Student: The target is cytochrome P450 from Trifolieae: MVHKCNIDAAFSSLNNRVGIGVCIRDEDGAYVLAKYEQFTLLCDVKIGEALGLLSALNWVHDLNLGPVEFELDSKVVVDKFHSNKGDDTELGEIVSHCRRLFFSHYNNSSVEFIRRQANDVAHSLAKAATYVASPQI

The starting nanobody, numbered sequentially like the target, is: EVQLVESGGGLVQAGGSLRLSCAASGSIANIKQVGWYRQAPGKQRVVVASIILGTFIQYSNSVKGRFTISRDNAKNTVYLQMNSLKPEDTAVYYCWLDGGGLEEYWGQGTQVTVSS

Modelled complex:
């Protein structure tokens, strides 16, 4: 019926990285798939959360799961996603890209705010991604 | 498999400019992250600038306002324009490409030496 996709970001000042965790659950809440990745030289968690949404939108589209509810514990990103007002900050540009992808590729789907407690798996993946070696010698 | 070849390094006086180029053997249009690292003598290799998800540019604080990263997708080339160079910028500069899924590729490095 409707899959749920949880997204979170974590920042590691030690490694100067933002880690992204994405977890997909089916309509019954059972685990389906998960992914983590990181971005180097990214020092703003809100930018990381927006890039996490962008990454998830690209990835989940390739999975052909039908309707998806994307869930984040970043109210700032979710509010900007639903806003019709222009925003020429870096965050606004990323969110605008997310909106274009979402409205181009997804039907009967949504982007919603959730509380941190409901996002624990994605958060754990995001933290783990900050320790993955890349880039390195 | 992607090969990266840097060029444009050299010796320059403080206050001068250099432009580094990195030619990639494959498309860079859809790469997760591409950019530049540098390694000063006796120090760890550190990130200088990157292009994230094709369009979003980030710089280390030490180079903001002086360096500009750019790319030309038709030539599969990434550039680093380095202005107002300081002796502290002396390092081997490496082009690097992160394809996602922990795939990454490095160039051989190009030496930049800034004399005072």
């Amino acid at each position: 019926m409707v899959h749920k996709c949880n997204i979170d970001a974590a920042f590691s000042s030690l490694n100067n990285r933002v880690g992204i965790g994405v977890c997909i659950r089916d309509e019954d809440g059972a685990y389906v798939l998960a992914k983590y990745e990181q971005f180097t030289l990214l020092c703003d968690v809100k930018i990381g959360e927006a890039l996490g949404l962008l990454s998830a939108l690209n990835w989940v589209h390739d999975l052909n799961l039908g309707p998806v509810e994307f869930e984040l514990d970043s109210k700032v990103v979710v509010d900007k996603f639903h806003s019709n007002k222009g925003d020429d900050t870096e965050l606004g540009e990323i969110v605008s890209h997310c909106r274009r992808l979402f409205f181009s590729h997804y039907n009967n789907s949504s982007v919603e705010f959730i509380r941190r407690q409901a996002n624990d798996v994605a958060h754990s993946l995001a933290k783990a991604a900050t320790y993955v070696a890349s880039p390195q010698i | 498999e992607v090969q990266l070849v840097e060029s444009g390094g050299g010796l320059v006086q403080a206050g001068g400019s250099l432009r580094l180029s990195c030619a990639a053997s494959g498309s860079i249009a859809n790469i997760k992250q591409v950019g530049w690292y540098r390694q000063a003598p006796g120090k760890q290799r550190v990130v200088v600038a990157s292009i994230i998800l094709g369009t979003f540019i980030q710089y280390s604080n030490s180079v903001k306002g002086r360096f500009t990263i750019s790319r030309d997708n038709a030539k599969n080339t990434v550039y680093l324009q380095m202005n107002s160079l300081k002796p502290e910028d002396t390092a081997v500069y490496y082009c690097w490409l992160d394809g996602g899924g922990l795939e990454e590729y490095w160039g051989q490095g190009t030496q930049v030496t800034v004399s005072s």

Tutor: All the structures and binding effects we discuss come from computation, not measurement.

Student: What does S50W do?

Tutor: Computed binding goes down. It replaces a small serine in the binder's CDR2 with a bulky tryptophan. Neither version settles reliably on the target, so contacts cannot explain the loss. The starting design remains the incumbent, our best so far.

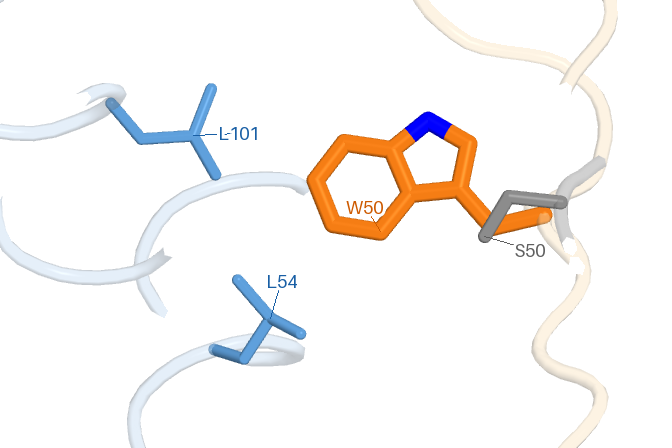
S50W near target Leu54 and Leu101, with the old binder laid onto the new pose, the old side chain gray, the new one orange and target residues blue. These views use one predicted model apiece and draw its polar contacts as dashes; the text counts only contacts that most of the models share.

Student: And Q33Y, in CDR1?

Tutor: Predicted binding is weaker. An aromatic ring replaces the flexible amide side chain of Gln33, but the binder's placement is uncertain with either, leaving the cause unknown.

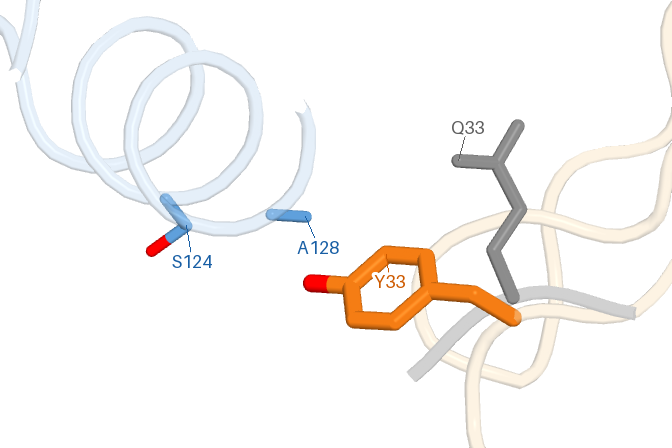
Q33Y near target Ser124 and Ala128, with the old binder laid onto the new pose.

Student: What about K32L+D98R?

Tutor: The modelled interaction gets weaker. The pair removes a positive charge from CDR1 and turns a negative one positive in CDR3. There is still no dependable complex to inspect, and this mutant cannot separate the two effects.

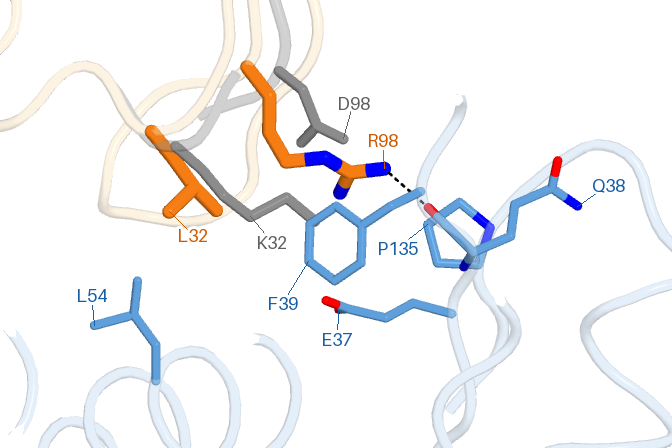
K32L+D98R with target Glu37, Gln38, Phe39, Leu54 and Pro135, the old binder laid onto the new pose.

Student: How does I52L+I57G fare?

Tutor: Computed binding stays about level. In CDR2, one hydrophobic side chain is reshaped and another removed. The docking remains unresolved, so this says little about either position, and the incumbent stays.

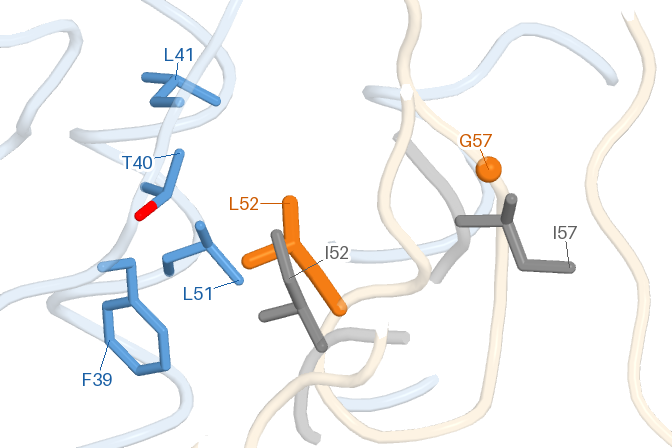
I52L+I57G with target Phe39, Thr40, Leu41 and Leu51.

Student: What happens with K32S?

Tutor: Predicted binding is stronger, and this becomes the incumbent. Lys32 had no trustworthy contacts, but the binder now takes up a defined position, with Ser32 hydrogen bonding to Glu37 on a target strand. A short polar side chain may let CDR1 approach more closely than a long lysine does.

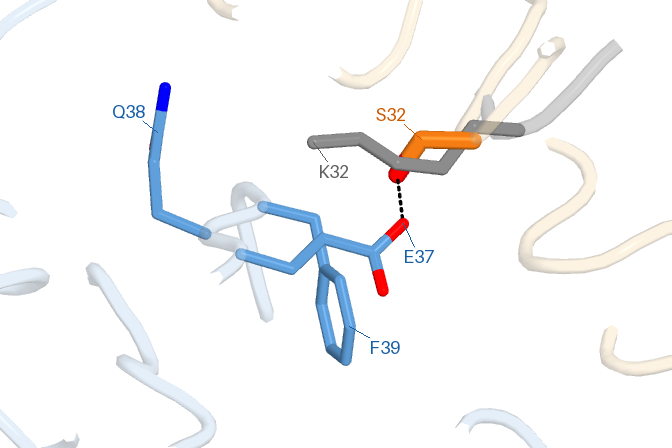
K32S with target Glu37, Gln38 and Phe39.

Student: From there, what does S32R+I52E give?

Tutor: The modelled interaction gets much weaker, and the binder's placement becomes uncertain again. Ser32 had its hydrogen bond to target Glu37, while Ile52 lay against target Phe39 and Leu51. Arginine may be too long for the first site, and burying glutamate among hydrophobic residues is usually costly. Either could be responsible.

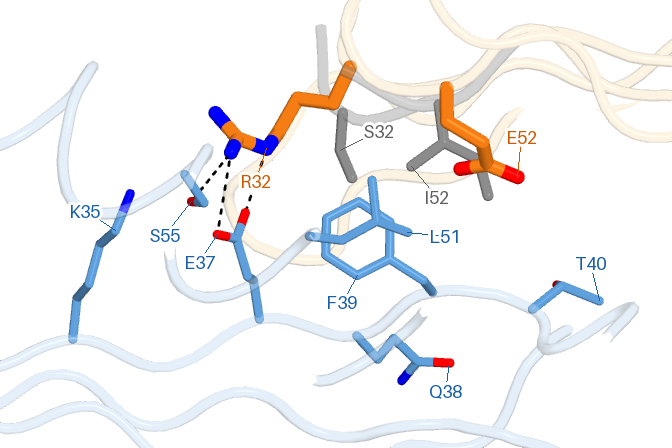
S32R+I52E with target Lys35, Glu37, Gln38, Phe39, Thr40, Leu51 and Ser55.

Student: And L53F+Q58W?

Tutor: Computed binding drops sharply, with no reliable complex left. In the incumbent's CDR2, Leu53 rests on the target helix at Leu51, Leu54 and Ser55. Gln58 touches target Leu41 and Leu42 and hydrogen bonds to the backbone of Thr40 and Leu42. Larger rings could crowd either site, though we cannot tell which matters more.

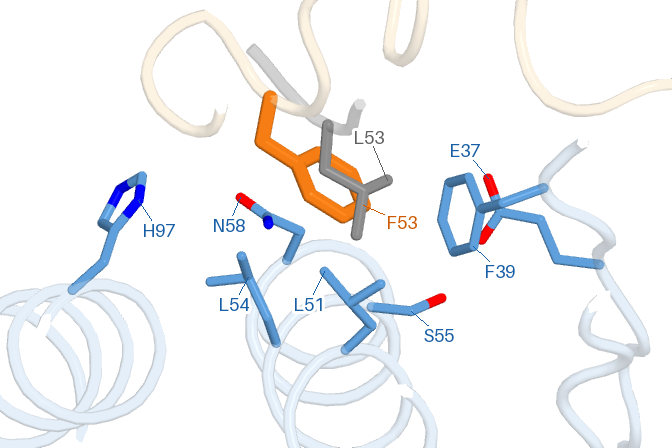
The L53F mutation with target Glu37, Phe39, Leu51, Leu54, Ser55, Asn58 and His97.

Student: What about T55S+Q58R?

Tutor: Predicted binding is essentially unchanged, so the incumbent stays. In CDR2, Ser55 only grazes target His97, which Thr55 sat against. Arg58 gives up the glutamine's backbone hydrogen bonds, keeps contact with target Leu41 and forms a salt bridge with Glu90. The binder also shifts, its Gln33 gaining contacts with target Gln38 and Phe39 while its Phe56 leaves Cys43 and Ile47. Gains and losses may cancel.

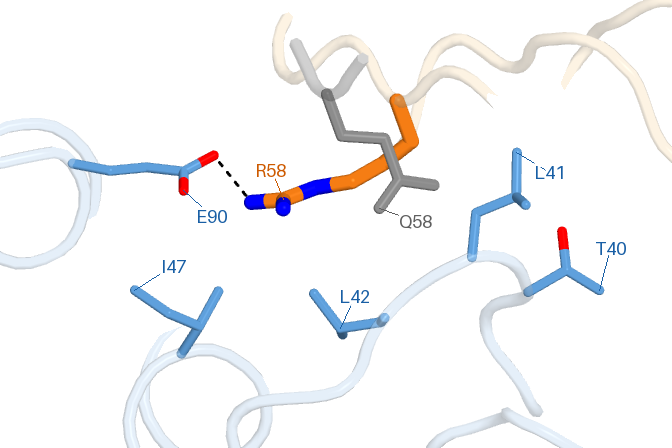
The Q58R mutation with target Thr40, Leu41, Leu42, Ile47 and Glu90.

Student: What does F56A do?

Tutor: Computed binding goes down. The Phe56 ring in CDR2 reaches across target Cys43, Ile47, Leu51, Glu90 and Ile94, whereas alanine reaches only Ile94. Other contacts rearrange, including a new hydrogen bond from binder Gln58 to target Glu90, but apparently they cannot make up for uncovering this mostly hydrophobic patch.

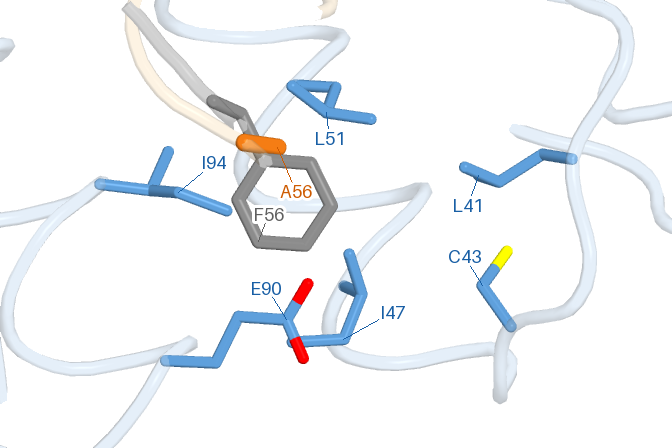
F56A with target Leu41, Cys43, Ile47, Leu51, Glu90 and Ile94.

Student: How about Q33W+L53F?

Tutor: Predicted binding is far weaker, and the model can no longer place the binder with confidence. Gln33 had hydrogen bonded to the backbone of target Thr40, which tryptophan may be too bulky to approach, and Leu53 had fitted against the helix. Both mutants containing Phe53 have fared badly, but each carried a new tryptophan too, so the phenylalanine is only a suspect.

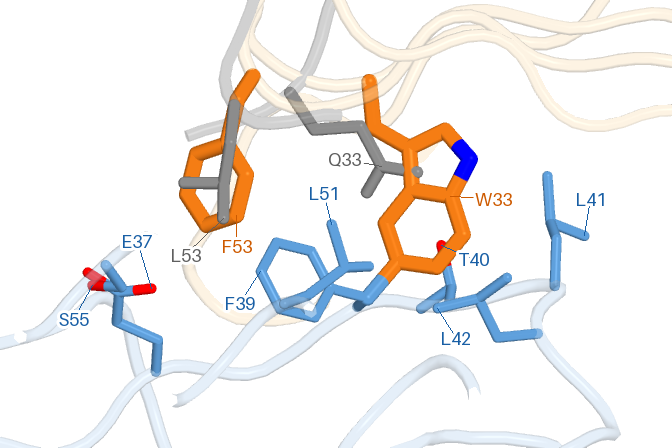
Q33W+L53F with target Glu37, Phe39, Thr40, Leu41, Leu42, Leu51 and Ser55.

Student: And E104D, in CDR3?

Tutor: The modelled interaction hardly changes. Glu104 only brushes target Arg17, Ser134 and Pro135. The shorter aspartate keeps the charge and settles against Pro135, while binder Leu102 loses touch with target Val132. This looks like a tolerant edge of the interface, and we keep Glu104.

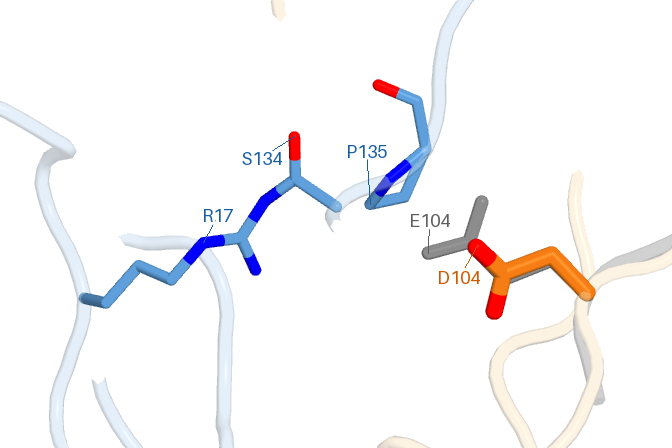
E104D with target Arg17, Ser134 and Pro135.

Student: What does D98R do without K32L?

Tutor: Computed binding goes up, and Arg98 joins Ser32 in the incumbent. Asp98 scarcely reached target Gln38, while arginine lies along it and hydrogen bonds to both Gln38 and Thr40. Binder Gln33 also gains packing against target Phe39 and Thr40, as does binder Leu102 against Gln38. The longer reach seems to outweigh repulsion from the target's nearby Arg17. The earlier pairing with Leu32 gave no sign of this benefit.

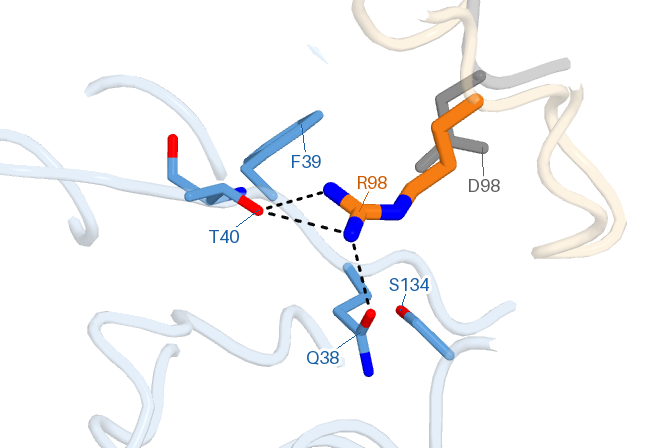
D98R with target Gln38, Phe39, Thr40 and Ser134.

Student: What comes of T55V+Q58P?

Tutor: The modelled interaction gets stronger, and both mutations are carried forward. Valine swaps threonine's hydroxyl for a methyl group, keeping target His97 and adding Leu54. Pro58 still touches target Leu41, though the glutamine's backbone hydrogen bonds and the contacts with Leu42 disappear. Better hydrophobic packing or a stiffer backbone could explain the gain, but neither mutation is tested alone.

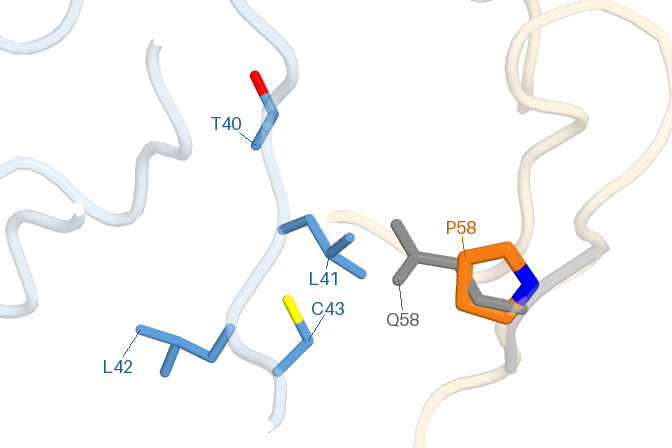
The Q58P mutation with target Thr40, Leu41, Leu42 and Cys43.

Student: And F56L?

Tutor: Predicted binding is much weaker, and no credible docking survives. In this incumbent, Phe56 spans target Leu41, Ile47, Leu51, Glu90 and Ile94. Leucine is also hydrophobic, so together with the alanine result this suggests that the broad, flat ring matters. The contacts do not explain why leucine costs more than alanine did in an earlier incumbent.

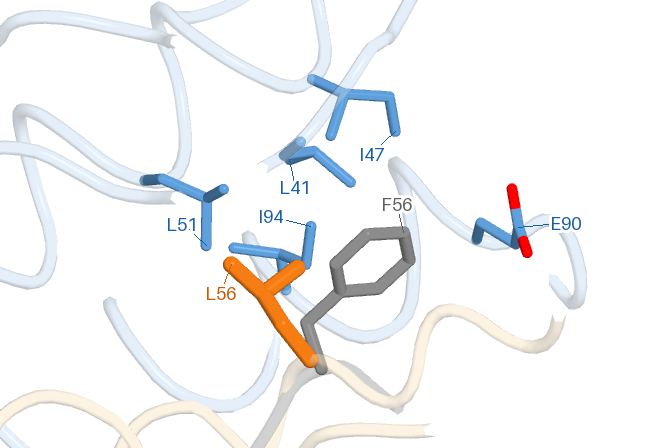
F56L with target Leu41, Ile47, Leu51, Glu90 and Ile94, the mutant laid onto the earlier design's pose.

Student: What about S32L?

Tutor: Computed binding falls steeply. Ser32 now simply rests against target Glu37, and leucine does the same, so the contacts do not account for the drop. Possibly a bulky, greasy side chain sits poorly beside that carboxylate.

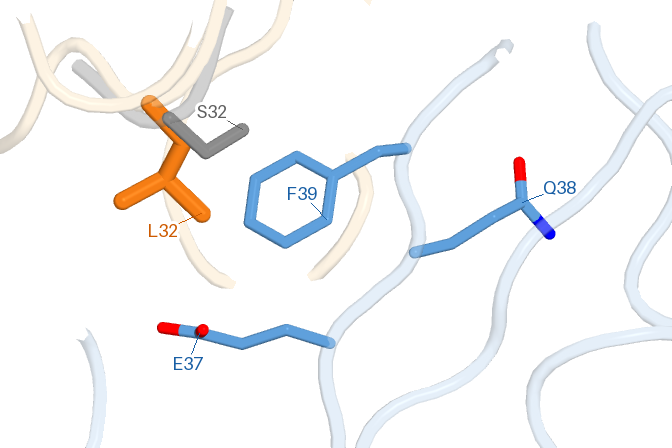
S32L with target Glu37, Gln38 and Phe39.

Student: And S32K, restoring the original residue?

Tutor: The modelled interaction gets weaker. Lysine keeps the contact with target Glu37 and adds a salt bridge to it, but also brings its positive charge near target Lys35. That repulsion may contribute, although a preference for a small side chain would cover the leucine and arginine mutants as well. Ser32 stays.

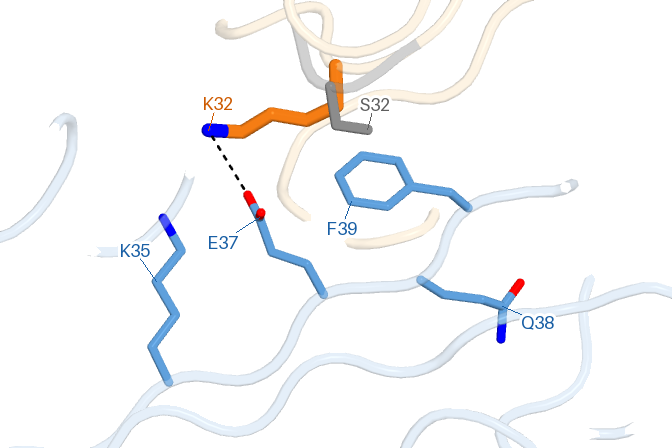
S32K with target Lys35, Glu37, Gln38 and Phe39.

Student: What does L53T+R98K do?

Tutor: Predicted binding is far weaker. Leu53 touches target Phe39, Leu54 and Ser55, while the shorter threonine retains only Phe39. Lys98 keeps the hydrogen bonds to target Gln38 and Thr40, and remains near Arg17, but loses arginine's packing against Gln38. Binder Leu102 also parts from target Glu37. Lost packing is a plausible cause, though we cannot divide it between the mutations.

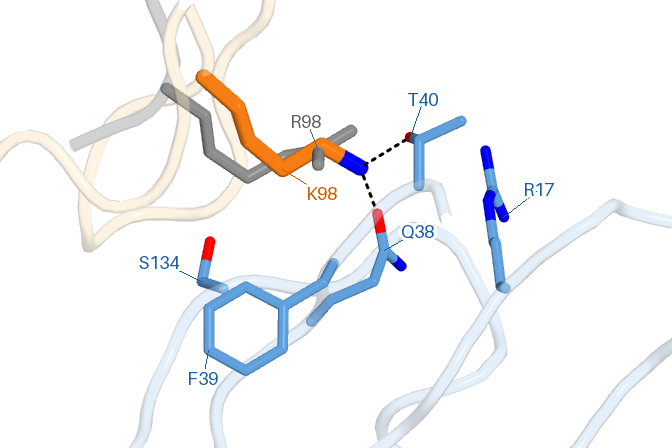
The R98K mutation with target Arg17, Gln38, Phe39, Thr40 and Ser134.

Student: Which design is best overall?

Tutor: The one carrying K32S+T55V+Q58P+D98R. Its predicted binding is far stronger than the starting design's, and its interface is modelled with confidence: EVQLVESGGGLVQAGGSLRLSCAASGSIANISQVGWYRQAPGKQRVVVASIILGVFIPYSNSVKGRFTISRDNAKNTVYLQMNSLKPEDTAVYYCWLRGGGLEEYWGQGTQVTVSS

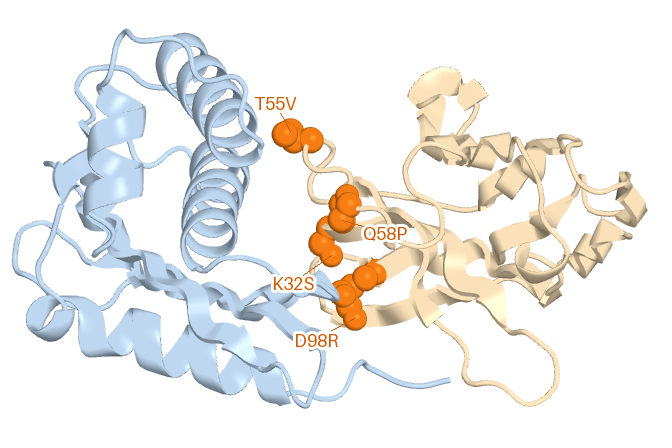
The whole final complex, with the target pale blue, the binder pale orange and the side chains that differ from the start as orange spheres.

Student: So what does this target want from a binder?

Tutor: The predictions favor hydrophobic CDR2 side chains covering the target's helices and neighboring Phe39 and Leu41. The clearest case is an aromatic ring at binder position 56, over target Ile47, Leu51 and Ile94. Around it, they favor keeping the medium-sized Ile52 and Leu53 and adding Val55 with Pro58, although that evidence comes from paired mutations.

Along the target strand from Glu37 to Thr40, they favor polar side chains of suitable length: a small serine at binder position 32 and a long arginine at 98, with Gln33 retained to hydrogen bond to the target backbone. Binder Leu102, never varied, bridges this strand and target Val132 and Pro135, while position 104 accepts either acidic residue.

They argue against shrinking Phe56 or enlarging Ser32 and, less certainly, against a charge at 52, large rings at 33 or 53, and threonine at 53 together with lysine at 98. A new salt bridge is not enough reason to keep a mutation, since neither the Lys32 nor the Arg58 mutant improves on its incumbent in predicted binding.